Mutating a minibinder against an XRE family transcriptional regulator

The target was an XRE family transcriptional regulator from Bacillales, or possibly one domain of it: MDRDYIIQIVSENLRTVRKENHFTQDKMAEMVGVSKKNIIQIEKGRTLADWTTTIAICAIFRENKTLHNHFGGDPMEIIEQTVQDVTIRPQEKTLGGHIMWKNINEHKGFKLQRNLISKHFRILDEENYRLFSTFDAEVAQEMWKDIEKTI

The starting binder was a helical miniprotein of 64 residues: SRREEIERELAQLRANLPEGEAMLADRQAMAANGQNTIRVQDQIKFYQMLIVKARRRIAELEAQ

Predicted structure:
Amino acid sequence: MDRDYIIQIVSENLRTVRKENHFTQDKMAEMVGVSKKNIIQIEKGRTLADWTTTIAICAIFRENKTLHNHFGGDPMEIIEQTVQDVTIRPQEKTLGGHIMWKNINEHKGFKLQRNLISKHFRILDEENYRLFSTFDAEVAQEMWKDIEKTI
Amino acid sequence: SRREEIERELAQLRANLPEGEAMLADRQAMAANGQNTIRVQDQIKFYQMLIVKARRRIAELEAQ
């Protein structure tokens, strides 16, 4: 999933996300930090959200079901994997990924999974905390082999 | 037998732990040599966690 695809998804669903949260265009513009005209033009399909507006929408509406369905999970996880050089974040506990994730391997409670929508990989520990994620299948397999070798 | 399984797992964990420690050291060296990307930082945390879990498992098995 690349930047242009993410921009397209967010732009096409902006009206739906706004309506689901019962916001006016004026309120949405205030929350996102853009002009009301910009919100109107995006919703009419006359322009796409720029990258910063796209990120802001994903951050504000991180828990929104429409965005989750289109991204196969947390929109901010997808954005972070797309940019690569993001700030280190604390470990996050997950639900174990049984809806949007395919189990690839399992070893002593650890799981290697692939997202069915974005196609990126993650490794979960035996308590379902995310230990690592990547779009790079070779890196994912290398680190998985290190788990099998070490644990 | 259960004793034999415990001893086999302990032998495997003890033999493999230094390799995990070497992988951590390799990534820490990358970070110190100007390759301190987010991916390298995540890998450092990953190997640190694996070493902790391996040592905890060793301690649990030794207590049995």

The site lay toward the C-terminal end of the target sequence. Strands supplied the hydrophobic Phe110, Ile123, Leu131 and Phe132, and a helix supplied Val139, Met143, Asp146, Ile147, Lys149 and Thr150. Loops added the acidic Asp125, Glu126 and Asp136, along with the terminal Ile151.

Every structure and binding outcome here came from prediction, and nothing was measured. A script chose the mutations, and each mutant was compared with the design it was made from, the best so far, called the reference. The first reference was the starting binder, which could not be placed on the target with confidence.

Mutant 1. The mutation p.Phe46Leu replaced an aromatic ring in binder helix 2 with a smaller aliphatic group. Without a settled pose, Phe46 had no assignable partners. The mutant was disfavored by the calculation and was dropped. Its placement was also uncertain, so a loss of hydrophobic surface was only a possible cause.

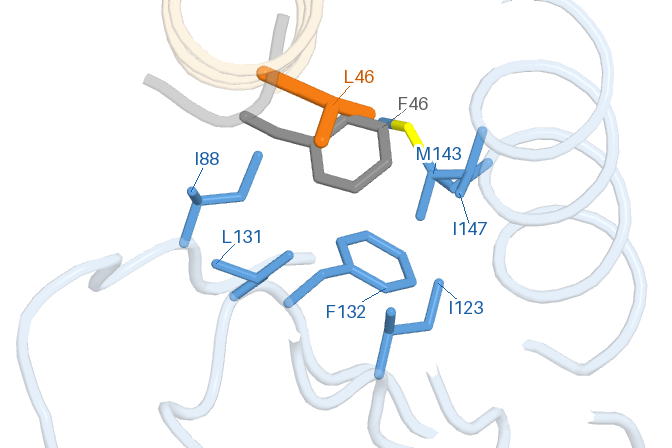
The mutation p.Phe46Leu, with the old side chain in gray, the new one in orange, and target residues including Ile123, Leu131, Phe132, Met143 and Ile147 in blue. These views use one predicted model apiece and draw its polar contacts as dashes; the text counts only contacts that most of the models share.

Mutant 2. At the same position, p.Phe46Asn exchanged the ring for a small polar amide. This mutant came out behind in the prediction. It too lacked a reliable pose, though the two results together suggested that a large aromatic side chain was useful here.

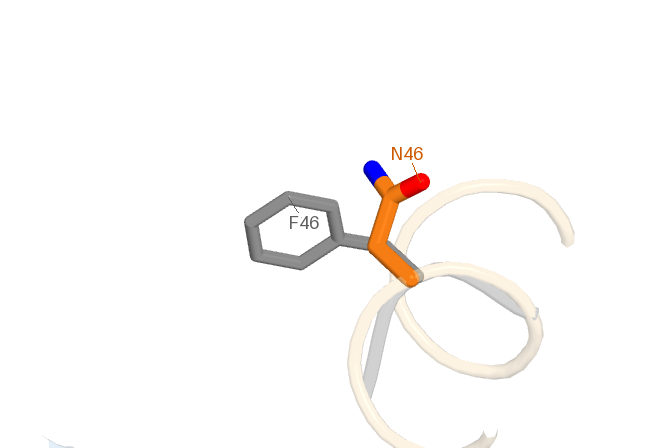
The mutation p.Phe46Asn with the binders superimposed and no target residue near enough to draw.

Mutant 3. Also in helix 2, p.Asp42Gln lengthened and neutralized an acidic side chain whose partners were unknown. Predicted affinity fell, and the starting binder remained the reference. There were no trustworthy contacts to explain the result.

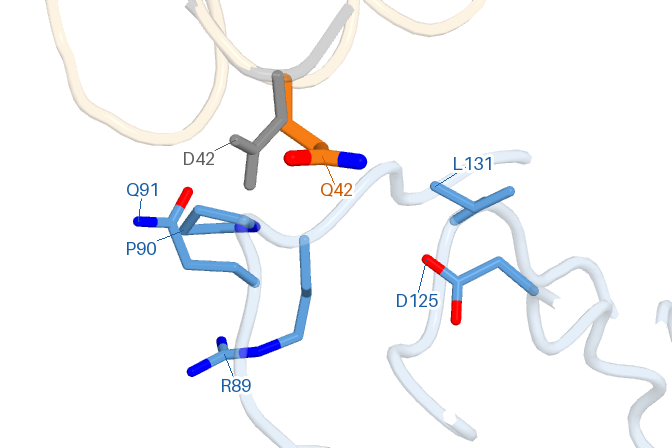
An overlay for p.Asp42Gln, with target Arg89, Pro90, Gln91, Asp125 and Leu131.

Mutant 4. In binder helix 1, p.Leu13Phe enlarged a hydrophobic residue that likewise had no established contacts. The prediction was about level with the reference, so Leu13 stayed. The added ring left the pose unresolved.

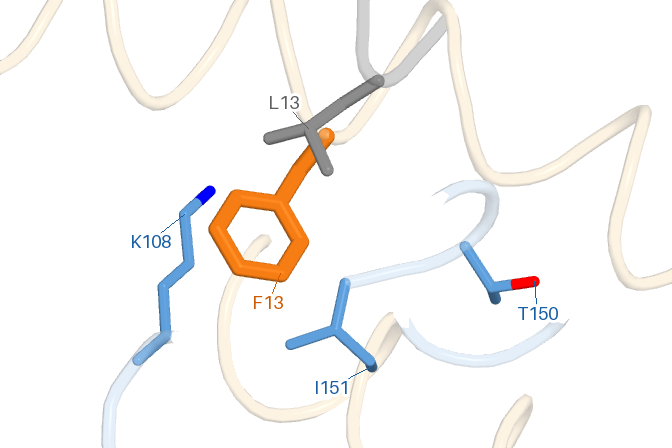
The mutation p.Leu13Phe near target Lys108, Thr150 and Ile151.

Mutant 5. The mutation p.Gly20Leu put a side chain on a helix 1 glycine with no known partners. The mutant outperformed the starting binder in silico and became the reference. It adopted a confident pose, with Leu20 resting against target Thr150. Leucine can pack against a threonine methyl group and favors a helix much more than glycine does, so both contact and helix stability may have contributed.

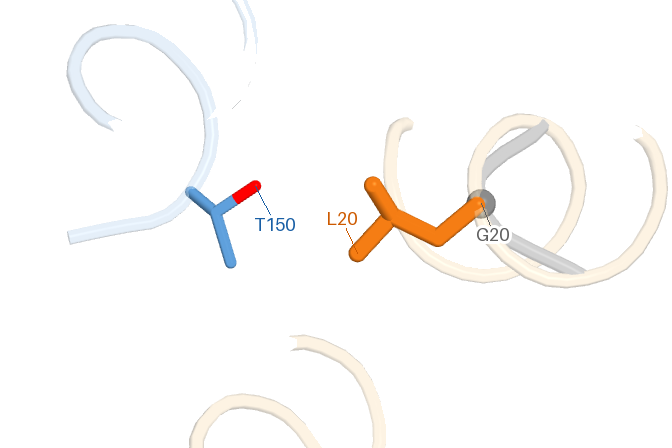
An overlay for p.Gly20Leu, with target Thr150.

Mutant 6. With Leu20 in place, p.Leu50Val shortened a helix 2 residue that lay against target Asp146, Ile147, Thr150 and Ile151. Predicted affinity fell sharply, and Leu50 was retained. The mutant no longer had a dependable pose. Valine has less reach than leucine and, being beta-branched, suits helices less well, and either property could have undermined the packing.

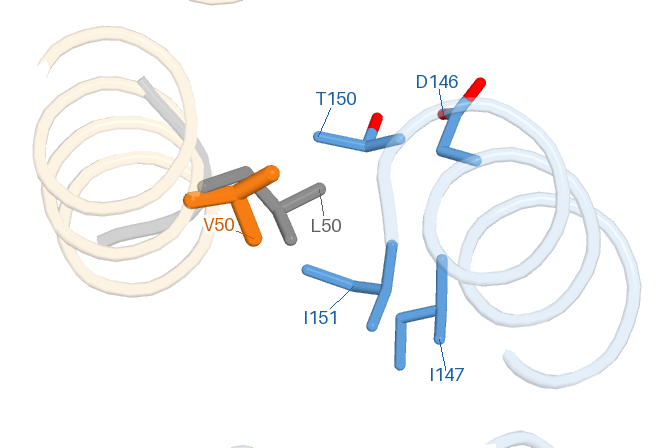
An overlay for p.Leu50Val, with target Asp146, Ile147, Thr150 and Ile151.

Mutant 7. In helix 1, p.Met23Leu replaced a flexible methionine that made no consistent contact with the target. The result was a better predicted binder, carried forward as the reference. Leu23 packed against target Asp146, the pose shifted, and binder Leu50 gained a contact with target Phe110. The less flexible leucine may have seated the helices better, with part of the benefit arising away from the mutation.

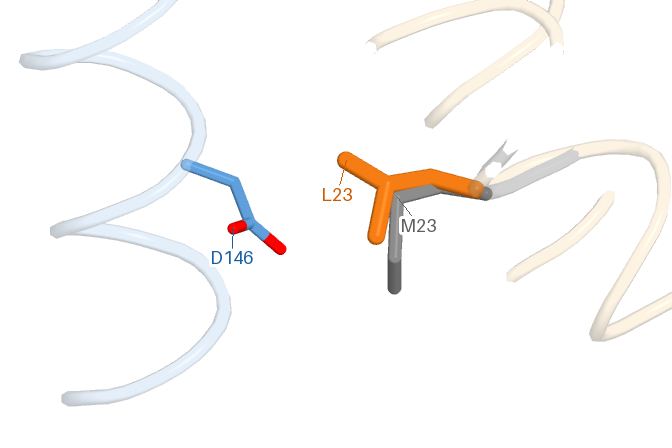
An overlay for p.Met23Leu, with target Asp146.

Mutant 8. The mutation p.Asp42Gln recurred, now in a reference carrying Leu20 and Leu23, where Asp42 leaned on target Phe132. It was strongly disfavored by the calculation and discarded. With glutamine, the binder could no longer be placed reliably, which suggested that the charge or the short reach of aspartate mattered.

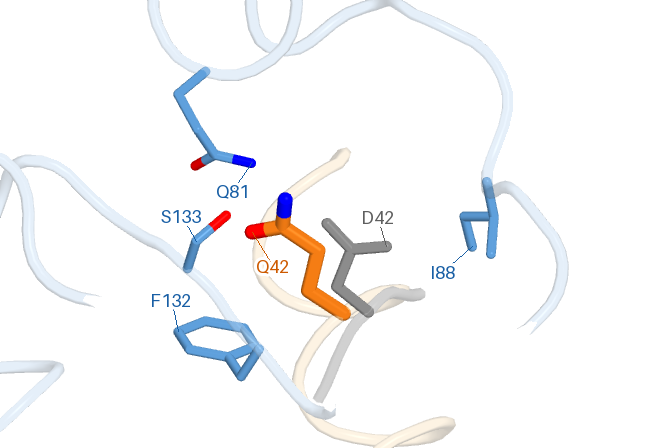
An overlay for p.Asp42Gln, with target Gln81, Ile88, Phe132 and Ser133.

Mutant 9. Next, p.Asp42Thr swapped that same neighbor of target Phe132 for a neutral, branched residue of similar size. The mutant came out far behind in the prediction. A defined pose was again lost, so compactness alone did not seem sufficient, and the charge or particular shape of aspartate was a likelier requirement.

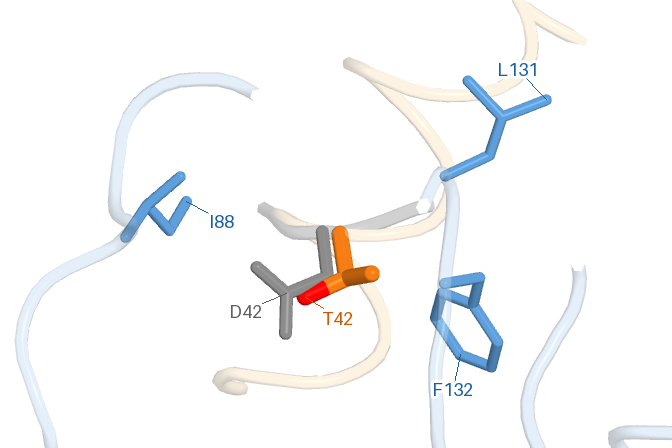
An overlay for p.Asp42Thr, with target Ile88, Leu131 and Phe132.

Mutant 10. One residue along, p.Gln43Leu put a hydrocarbon side chain where glutamine had touched target Phe132 and Met143. It underperformed badly in silico, and Gln43 stayed. Leucine touched the same residues, so the contacts did not explain the loss. Hydrophobic neighbors were evidently no guarantee that a more hydrophobic residue would help.

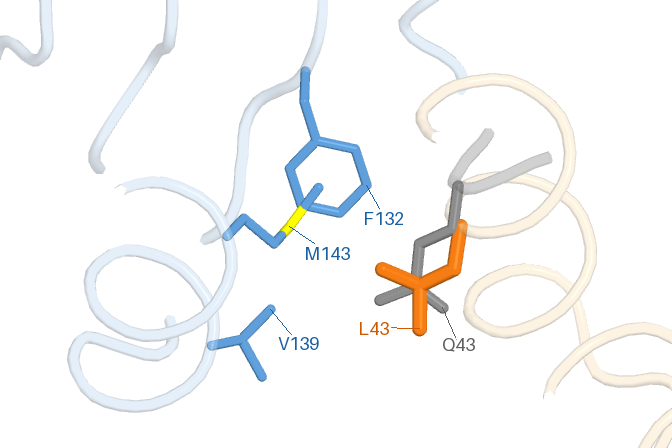
The mutation p.Gln43Leu near target Phe132, Val139 and Met143.

Mutant 11. The mutation p.Gln12Phe introduced a ring in helix 1, where glutamine had no lasting target contact. Predicted affinity rose, and this mutant became the reference. Phe12 packed against target Lys149, Thr150 and Ile151, while binder Leu50 lost its contact with Ile151. The ring probably covered enough nonpolar surface at the end of the target helix to outweigh that loss.

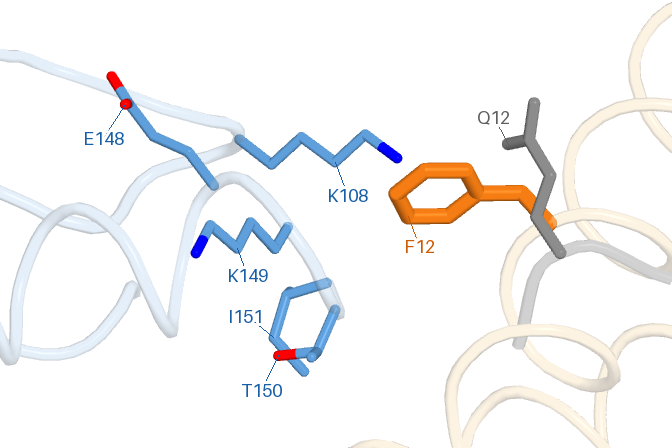
The mutation p.Gln12Phe near target Lys108, Glu148, Lys149, Thr150 and Ile151.

Mutant 12. In helix 2, p.Lys53Tyr replaced a lysine that packed against target Phe110 and Asp125 and formed salt bridges with Asp125 and Glu126. The mutant was a poorer predicted binder and was set aside. Tyrosine touched target Phe110, Glu126 and Ile151 but could form no salt bridge. Elsewhere, binder Tyr47 reached target Met143, and binder Asn16 lost its hydrogen bond to the backbone of target Lys149. The new packing apparently failed to repay the lost polar interactions.

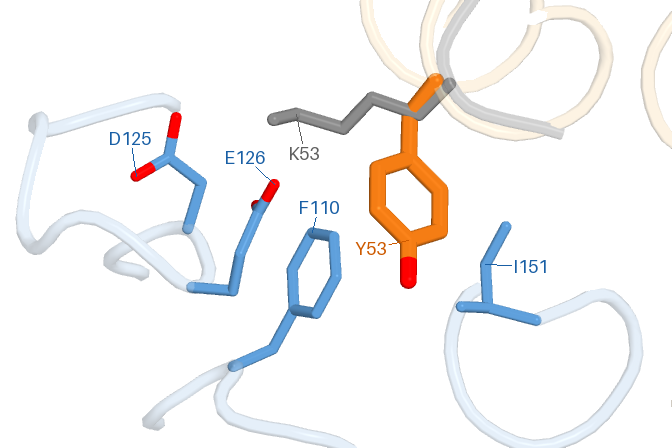
The mutation p.Lys53Tyr near target Phe110, Asp125, Glu126 and Ile151.

Mutant 13. The mutation p.Leu23Lys placed a positive charge where leucine had rested on target Asp146. Predicted affinity fell steeply, so Leu23 was kept. No reliable pose remained in which to look for a salt bridge. Lysine may have been repelled by nearby target Lys149 or, like the earlier methionine, been too flexible to pack as leucine did.

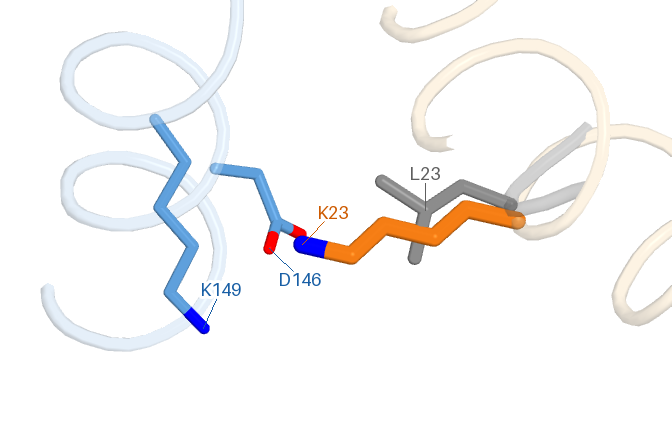
An overlay for p.Leu23Lys, with target Asp146 and Lys149.

Mutant 14. In helix 2, p.Arg39Leu removed an arginine that formed a salt bridge with target Asp136 and touched Val139. The calculation had no clear preference, and the reference stood. Leu39 packed against target Phe132 instead. Either that contact compensated, or the salt bridge had contributed little.

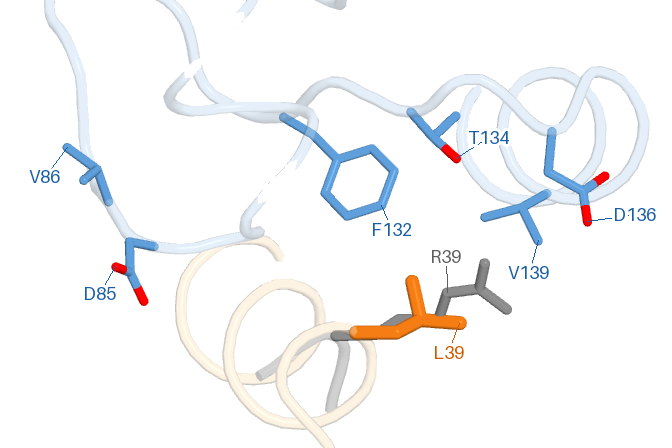
The mutation p.Arg39Leu among target residues including Phe132, Thr134, Asp136 and Val139.

Mutant 15. The mutation p.Asp42Tyr put an aromatic ring in place of the aspartate beside target Phe132. This was a much poorer predicted binder and was not kept. The pose shifted, and the tyrosine only grazed Phe132. Its bulk may have been hard to accommodate, but all three replacements at this position also removed the negative charge. That was a plausible common cause, although Asp42 showed no salt bridge to the target.

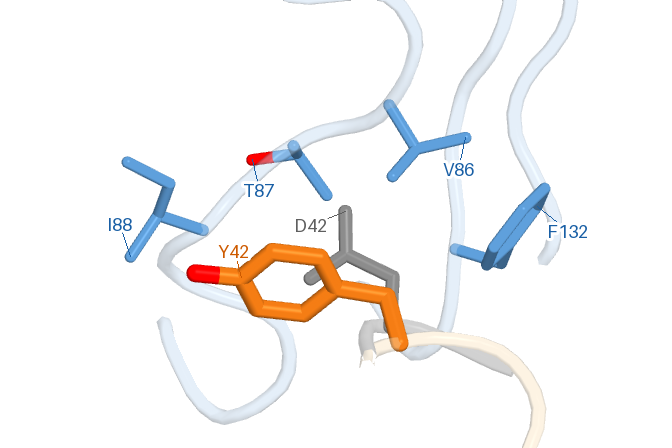
The mutation p.Asp42Tyr near target Val86, Thr87, Ile88 and Phe132.

Mutant 16. With p.Lys53His, a shorter, mostly neutral side chain replaced the lysine that lay on target Phe110 and paired with Asp125 and Glu126. The mutant underperformed in silico, leaving Lys53 in place. Histidine kept the Phe110 contact and hydrogen-bonded to Glu126, but the salt bridges were gone. As with tyrosine, the result pointed to a preference for positive charge at this acidic loop.

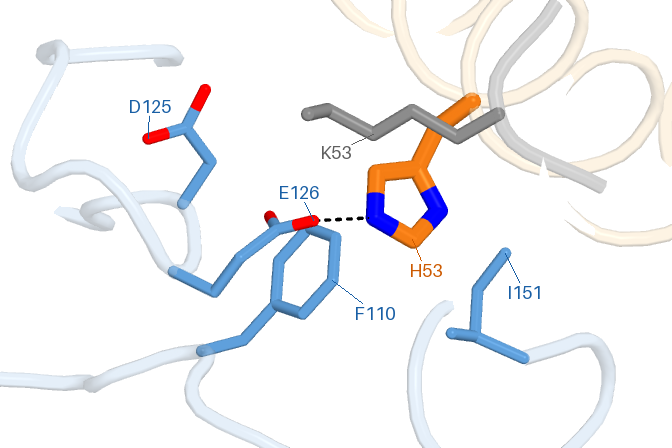
The mutation p.Lys53His near target Phe110, Asp125, Glu126 and Ile151.

Mutant 17. The mutation p.Arg39Met substituted a long, uncharged side chain for the arginine that engaged target Asp136 and Val139. Predicted affinity was essentially unchanged, and Arg39 was retained. Methionine preserved the Val139 contact, and binder Ile38 gained one with target Asp85. Together with the leucine result, this suggested that the salt bridge was dispensable, as those exposed to water often are.

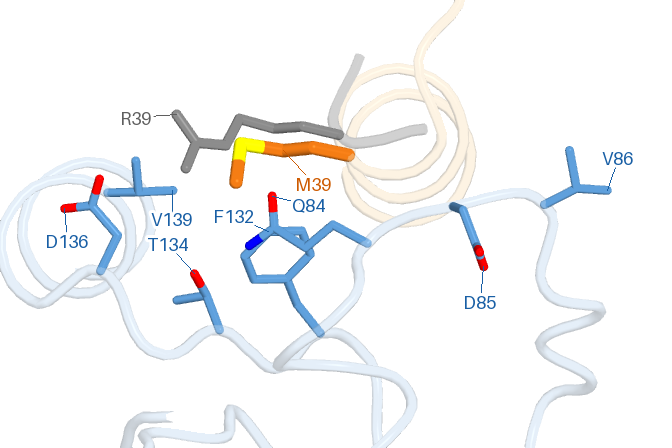
The mutation p.Arg39Met among target residues including Asp85, Phe132, Asp136 and Val139.

Mutant 18. In helix 1, p.Asn16His replaced an asparagine that hydrogen-bonded to the backbone of target Lys149 and packed against Thr150. The calculation strongly disfavored it, and the reference held. In a shifted pose, histidine touched both residues but hydrogen-bonded to Thr150 instead. Binder Ile38, Arg39 and Leu50 gained contacts with target Val86, Phe132 and Asp146, respectively, while binder Phe12 lost target Thr150 and Ile151, and binder Leu13 lost Ile151. The larger ring probably disturbed the fit of helix 1 against the target's C-terminal end.

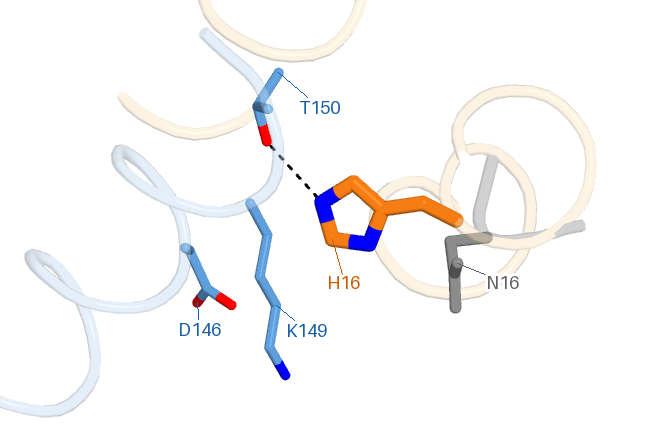
An overlay for p.Asn16His, with target Asp146, Lys149 and Thr150.

The best design overall was mutant 11, carrying p.Gln12Phe, p.Gly20Leu and p.Met23Leu. It came out far ahead of the starting binder in the prediction and had a confidently modelled interface.

Its sequence was: SRREEIERELAFLRANLPELEALLADRQAMAANGQNTIRVQDQIKFYQMLIVKARRRIAELEAQ

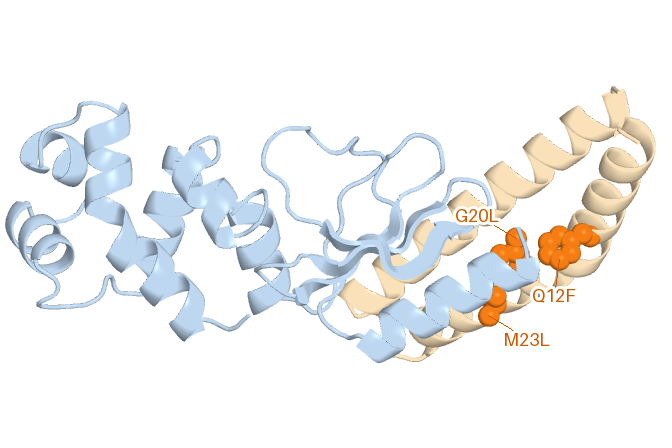
The whole final complex, with the target in pale blue, the binder in pale orange, and the side chains that differ from the start as orange spheres.

On binder helix 1, the predictions favored hydrophobic side chains facing the end of the target's last helix: phenylalanine at 12 against Lys149, Thr150 and Ile151, leucine at 20 against Thr150, and leucine at 23 against Asp146. Among them, they favored a small amide at 16 that could hydrogen-bond to the target backbone. Binder Leu13 and Glu19 added packing, though the first was varied only before a pose emerged and the second never.

On helix 2, Phe46 sat among target Ile123, Leu131, Phe132, Met143 and Ile147, which may explain why smaller residues were disfavored there early on. The predictions also favored leucine at 50 against target Phe110 and Ile147, aspartate at 42 and glutamine at 43 beside target Phe132, and a long, positively charged residue at 53 for target Asp125 and Glu126. Binder Tyr47 hydrogen-bonded to target Asp146, and binder Met49 touched target Leu131, but neither was varied. Position 39 accepted arginine, leucine or methionine about equally.

By these predictions, the changes to avoid were shrinking the hydrophobic residues at 46 and 50, removing the charge at 42 or 53, and introducing histidine at 16, lysine at 23 or leucine at 43.